The target is a surface-adhesin protein E-like domain-containing protein from an unclassified Nitrospira.

Target sequence: MNRRKSTQHCRKWLPACFSGFWSLAACLLLNSLSASAEWVAVEKDYLSQGLQTVYVDPDSIRREGDLVTMWQLIDFKWMQGNPRGSTRFLSTMTHKQFDCAEKRVRLLAFTEFSRGMGTGIPADGYVDRGNWMPVEPDSINQALWEVGCGKE

Starting binder sequence: SEEERRERELNEVFDEIREYAEGIDPDSPLVIKAKDAIKNYRGDPSKSSIKVLKKMRDEVRREAERRQ

Backbone model:
Amino acid sequence: MNRRKSTQHCRKWLPACFSGFWSLAACLLLNSLSASAEWVAVEKDYLSQGLQTVYVDPDSIRREGDLVTMWQLIDFKWMQGNPRGSTRFLSTMTHKQFDCAEKRVRLLAFTEFSRGMGTGIPADGYVDRGNWMPVEPDSINQALWEVGCGKE
Amino acid sequence: SEEERRERELNEVFDEIREYAEGIDPDSPLVIKAKDAIKNYRGDPSKSSIKVLKKMRDEVRREAERRQ
């Protein structure tokens, strides 16, 4: 049974690929769009990798002129939170906008999660277009700015 | 470790900012900017990030003291 021809992953008989050339394209698109994990670890020597892992979702990166948006996730090695009784969390998801020309960043959304990797109970922190801040050297923002802006 | 020390320093600065901000209108531009900075630098104990946050803390402290 020849399942792994260079251009065909589903074939036959299976009319699960339906018919014609559109069926092959649909199968290829479905395979390329399947809900694979989109989180890619950002590894820089200057990041505090002993404390947490920083991820970016490369499929979330949108570019419009000098502006780039992306989703950041931080997965902490131990429980975080304000000791004065705020919700404890093990991960955060943050929607950030970078200005590639001015090397600035602002928050668009910020959420804390009770479990790792953006799972468990969310504690939504509303951010309605946060203030612009400079991208500091050797920061998480520097690493993400390089991902979104460094090749432009 | 040095990473753990900087993480403690980062979290202490966050706590100082929150404490001083209690004396200021929560809708003021300075308090909003300070809260955004806390969210922006969460988990990021780089030396430059801590330096920026200490400067923010000092701004919030000065404003809180003016309101007394």

Every structure and binding outcome here is a computed prediction, with no experiment behind it.

Q: In the starting binder, our first reference, E19 on helix 1 forms a salt bridge with target R84. Loop residue D44 rests against target S139 and I140 and hydrogen-bonds to the I140 backbone. Do E19D and D44I together compromise binding?

A: Yes, predicted binding is far worse, and the variant has no reliable placement on the target. Aspartate may be too short to reach R84, and isoleucine's side chain cannot hydrogen-bond. Either could be responsible.

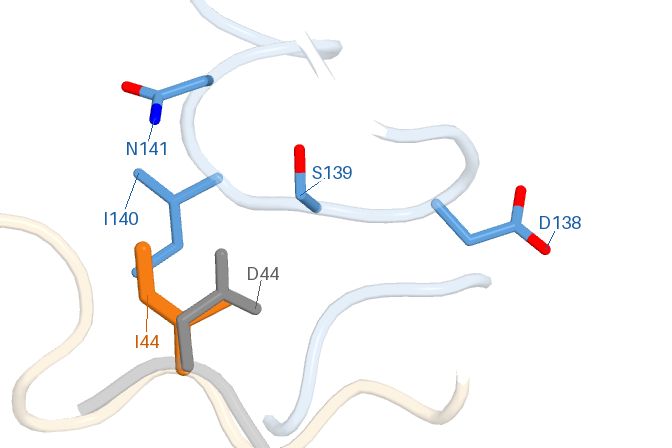
D44I laid onto the reference pose near target S139 and I140, with the old side chain gray, the new one orange and target residues blue. The close-ups each come from a single predicted structure, whose polar contacts are dashed; the discussion ignores those that don't recur across predictions.

Q: Binder N40, on helix 2, lies against target L107 and M133 and hydrogen-bonds to N141. Could N40L weaken the interaction?

A: Unlikely; it is predicted to strengthen it. Leucine contacts target K96, V105 and M133. This largely nonpolar patch probably suits a hydrophobic side chain better than an amide, enough to offset the loss of that hydrogen bond and another between binder D36 and the target N131 backbone. The N40L variant becomes the reference.

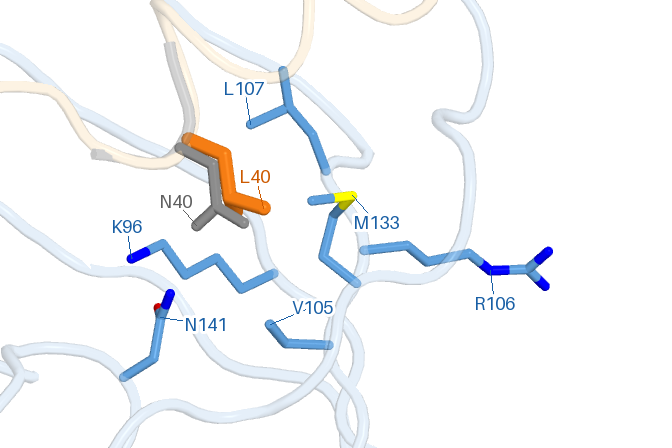
N40L among target K96, V105, L107, M133 and N141.

Q: Binder R18, on helix 1, touches target N82, while D36, on helix 2, only grazes target L107, V127 and G130. How does a variant with R18W and D36T bind compared with the reference?

A: It is predicted to bind about as well. Tryptophan hardly reaches N82, while threonine settles against L107 and hydrogen-bonds to target D128. The replacements may be individually neutral or may cancel out. Neither is kept.

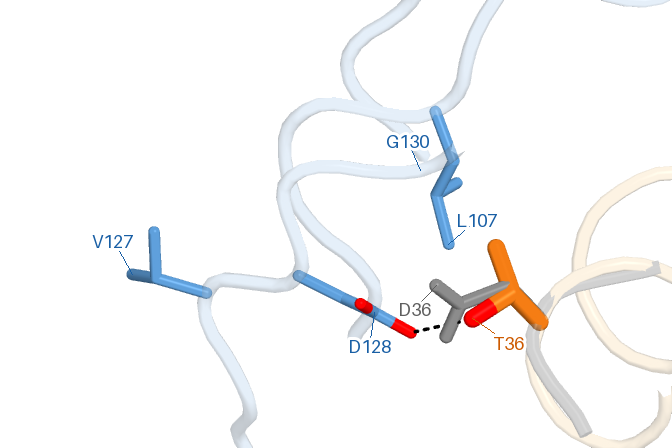
D36T beside target L107, V127, D128 and G130.

Q: Consider K35R with S48A. Binder K35, on helix 2, has no lasting target contact, while binder S48, on helix 3, sits against target P137 and hydrogen-bonds to its backbone. Does the pair raise, lower or preserve binding?

A: It lowers predicted binding sharply. Arginine reaches target F89, but alanine loses hold of P137. The binder shifts, parting its L40 from target K96 and its R42 from target F76. The missing serine hydroxyl is a plausible cause, though the arginine could also pull the binder out of place.

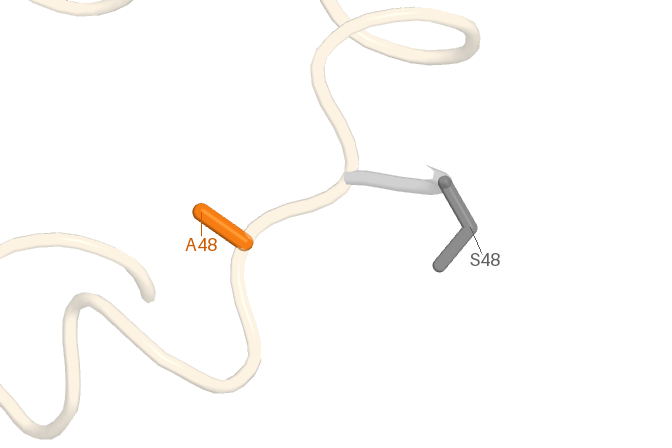
S48A with the old binder laid onto the new pose, where no target residue is close enough to draw.

Q: Binder D15, on helix 1, brushes target N82 and P83, and loop residue S46 brushes target P137, D138 and S139. Does combining D15L and S46Q sacrifice binding strength?

A: Yes, a great deal of it, by prediction. Leucine finds no stable partner, and glutamine leans on target D138. These modest contact changes do not explain so large a drop.

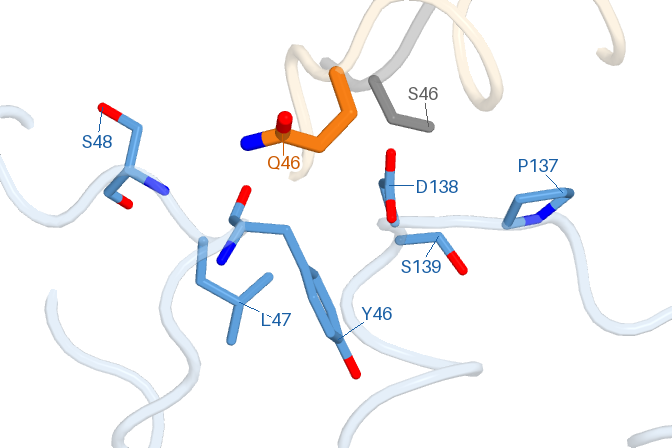
S46Q near target P137, D138 and S139.

Q: Binder K39, on helix 2, lies across target L107, F110 and V127. Does K39R compromise binding?

A: Yes, the variant is predicted to bind more weakly. Arginine keeps L107 and F110 and gains a salt bridge with target D124, but loses V127. Lysine's slender chain may fit this hydrophobic surface better, and an exposed salt bridge often adds little.

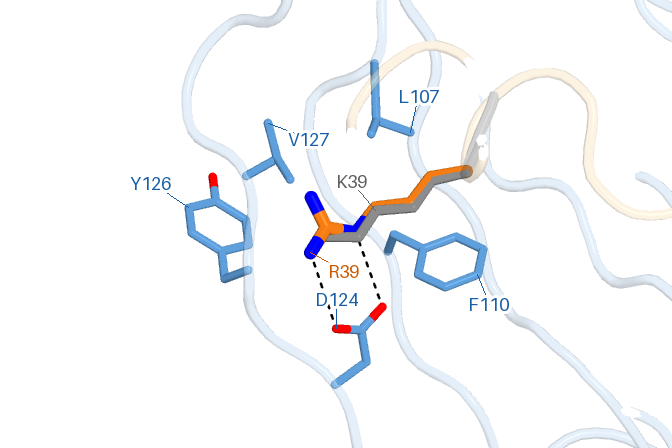
K39R with target L107, F110, D124 and V127.

Q: Binder E3, at the start of helix 1, touches target S48, and binder D44 holds target S139 and I140. Could E3L with D44E weaken the interaction?

A: Yes, it likely weakens it greatly. Leucine still touches target S48, and glutamate keeps the aspartate's contacts while adding a hydrogen bond to the target N141 backbone. However, the binder's pose shifts. The longer acid may fit only by displacing its surroundings, although E3L cannot be excluded.

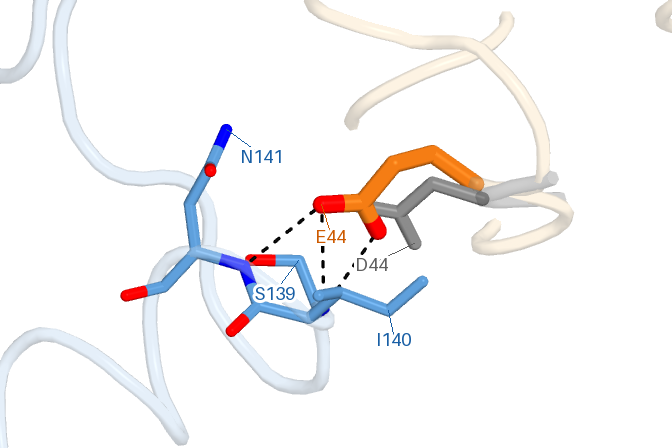
D44E against target S139, I140 and N141.

Q: Binder D36 makes only glancing contact with target L107, V127 and G130. How does D36T alone bind compared with the reference?

A: In the prediction, much as the reference does. Threonine rests on L107, this time without a hydrogen bond to target D128. Its methyl group may suit the leucine, but there is no clear gain, so the replacement is set aside.

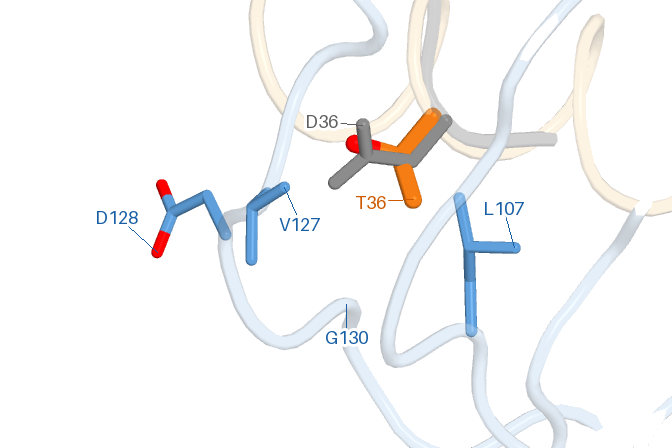
D36T near target L107, V127 and D128.

Q: Consider R42L with S48H. Binder R42, in the loop after helix 2, lies against target F76, F89 and F110, and binder S48 bonds to the target P137 backbone. Does this raise, lower or preserve binding?

A: It lowers predicted binding drastically, leaving no dependable pose. Arginine's flat, charged tip can interact favorably with aromatic rings in a way leucine cannot, and histidine may be too bulky for the serine's place. The two effects cannot be separated here.

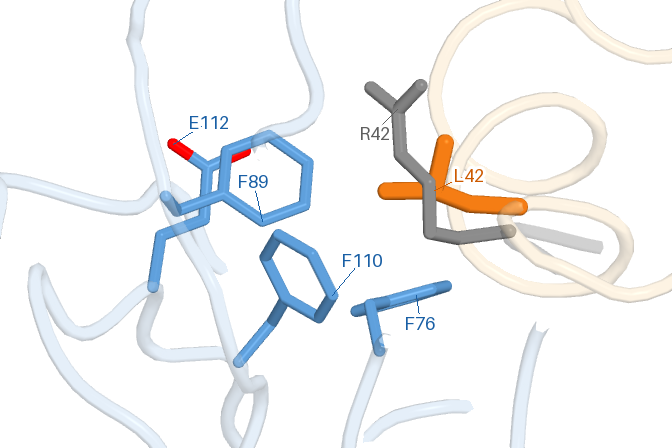
R42L by target F76, F89, F110 and E112.

Q: Binder E4, on helix 1, skims target L51, and K33, on helix 2, contacts target N131. Do E4T and K33F sacrifice binding strength?

A: Yes, the predicted loss is large, and the binder's position becomes uncertain. A rigid ring may sit poorly beside polar N131, and threonine favors helices less than glutamate does, but the light original contacts offer no firm explanation.

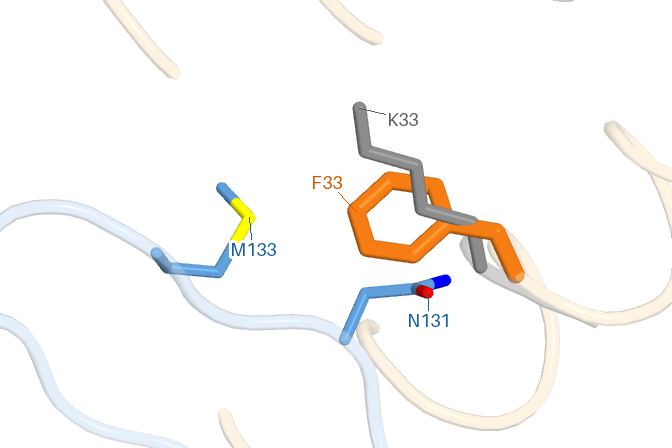
K33F laid onto the reference pose near target N131 and M133.

Q: Binder E7, on helix 1, rests on target L51, and binder R42 meets target F76, F89 and F110. Does E7D with R42L compromise binding?

A: Yes, severely in the prediction, with no convincing pose. Both variants containing R42L have now fared this way, which suggests that the aromatic cluster prefers arginine. Still, the shorter acid at position 7 could contribute by falling short of L51.

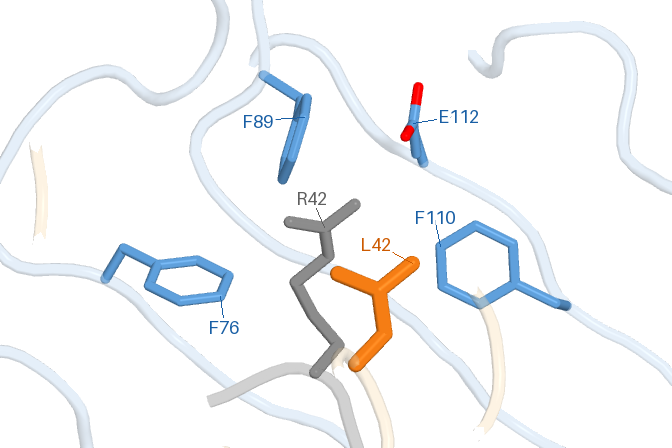
R42L beside target F76, F89 and F110.

Q: Binder R18 touches target N82. Could R18W on its own weaken the interaction?

A: Unlikely; predicted binding stays similar. Tryptophan lies against target P83 and R84, and binder P45 picks up target L51. Since both side chains are tolerated, this contact with a target loop probably contributes little. The reference keeps its arginine.

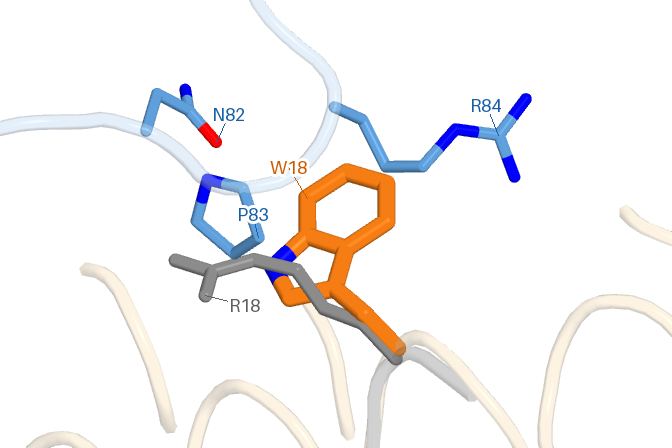
R18W alongside target N82, P83 and R84.

Q: Binder D15 lightly touches target N82 and P83, and binder S48 hydrogen-bonds to the target P137 backbone. How does a variant with D15T and S48N compare with the reference?

A: It is expected to bind more weakly. Threonine makes no persistent contact, while asparagine lies against target E136 and P137 without the hydrogen bond. Being polar may not be enough to stand in for this serine, though D15T could share the cost.

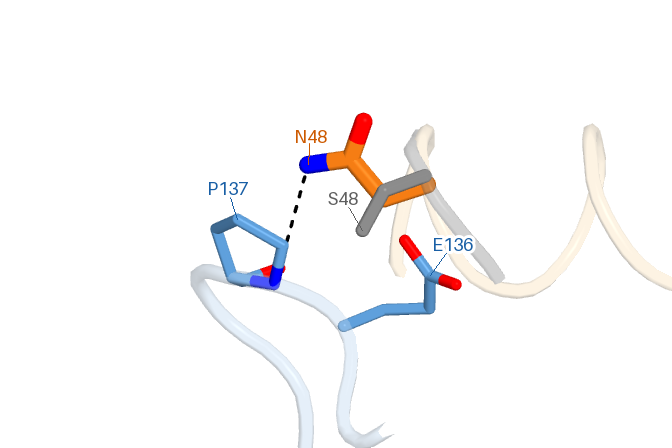
S48N next to target E136 and P137.

Q: Consider D15N with K33E, where binder D15 grazes target N82 and P83 and binder K33 contacts target N131. Does the pair raise, lower or preserve binding?

A: It roughly preserves predicted binding. Asparagine has no regular partner, glutamate just brushes target N131 and M133, and binder E3 gains a hydrogen bond to the target G50 backbone. Neither original charge seems essential. The reference is unchanged.

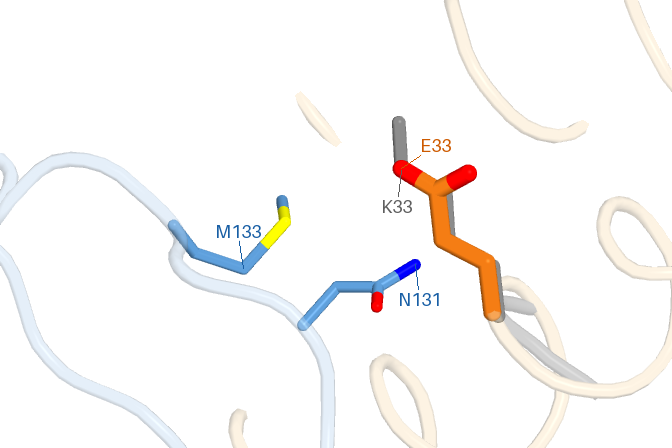
K33E near target N131 and M133.

Q: Binder Y41, at the end of helix 2, skims target M133, P134, E136 and N141, while binder S48 bonds to the target P137 backbone. Do Y41L and S48A sacrifice binding strength?

A: Yes, predicted strength falls steeply, and no reliable pose emerges. Every variant that replaces this serine has done worse, so suspicion falls on S48A, although it has always come with a second replacement.

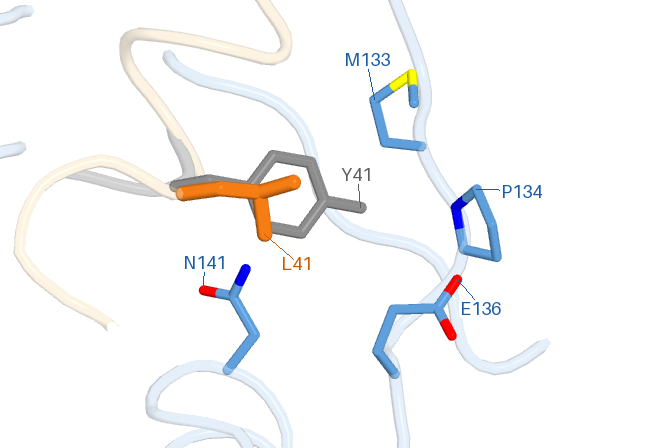
Y41L near target M133, P134, E136 and N141.

Q: Binder E3 touches target S48, and binder D36 sits loosely by target L107, V127 and G130. Does E3D with D36T compromise binding?

A: No, it is a predicted improvement. Aspartate contacts target S48 and L51, while threonine rests on V127 and hydrogen-bonds to the target D128 backbone. Because D36T alone was neutral, the gain probably comes from the shorter acid or from the combination. Both replacements enter the reference.

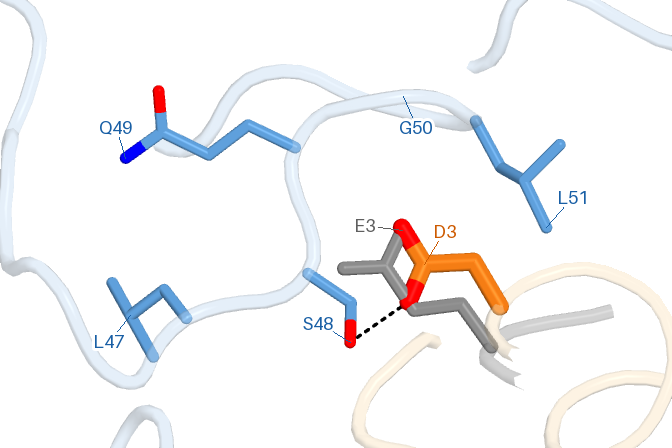
E3D by target S48, G50 and L51.

Q: In this reference, binder Y41 lies against target E136, and loop residue P45 grazes target S48 and Q52. Could Y41L with P45S weaken the interaction?

A: Unlikely; the pair is predicted to strengthen it. Leucine meets target M133, a natural hydrophobic partner, while serine only brushes target S48. Binder L40 gives up target V105 but gains R106 and a backbone hydrogen bond to K96. Binder T36 gains target N131, while binder K39 and S46 lose target Y126 and S139, respectively.

Removing the proline may let the loop settle, though neither replacement can be credited alone. Both are kept, and Y41L's success here adds to the case against S48A.

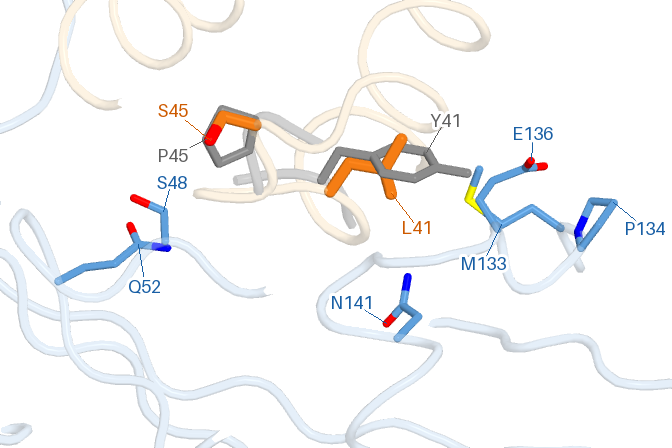
Y41L and P45S with target S48, Q52, M133 and E136.

That last variant is the best design overall. It carries E3D, D36T, N40L, Y41L and P45S, has a confidently modelled interface, and is predicted to bind far better than the starting binder.

Final binder sequence: SEDERRERELNEVFDEIREYAEGIDPDSPLVIKAKTAIKLLRGDSSKSSIKVLKKMRDEVRREAERRQ

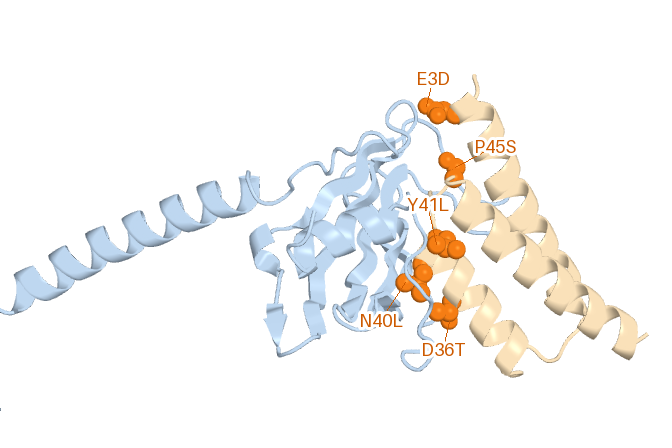
The final complex, with the target pale blue, the binder pale orange and the side chains that differ from the start shown as orange spheres.

The predictions favor an interface centered on binder helix 2 and the loop after it. Leucine at position 40, against target K96, R106, L107 and M133, is the one gain shown in isolation. Beside it, the target prefers lysine to arginine at binder position 39, over L107 and F110. Leucine at 41 with serine at 45, and aspartate at 3 with threonine at 36, are favored as pairs.

Around that core, the predictions support keeping binder R42 against the target's phenylalanines, D44 at the target I140 backbone and S48 at the target P137 backbone. This evidence comes from paired replacements, and the case for binder E7 on target L51 and E19 at target R84 is thinner still. Binder position 18 accepts tryptophan, and positions 15 and 33 accept the polar replacements D15N and K33E, though variants with hydrophobic residues at those two sites fared badly.

The changes to avoid are leucine at 42 and larger or nonpolar side chains at 44 and 48. An extra salt bridge or hydrogen bond is not enough to justify a replacement, since variants gained each and still lost predicted binding.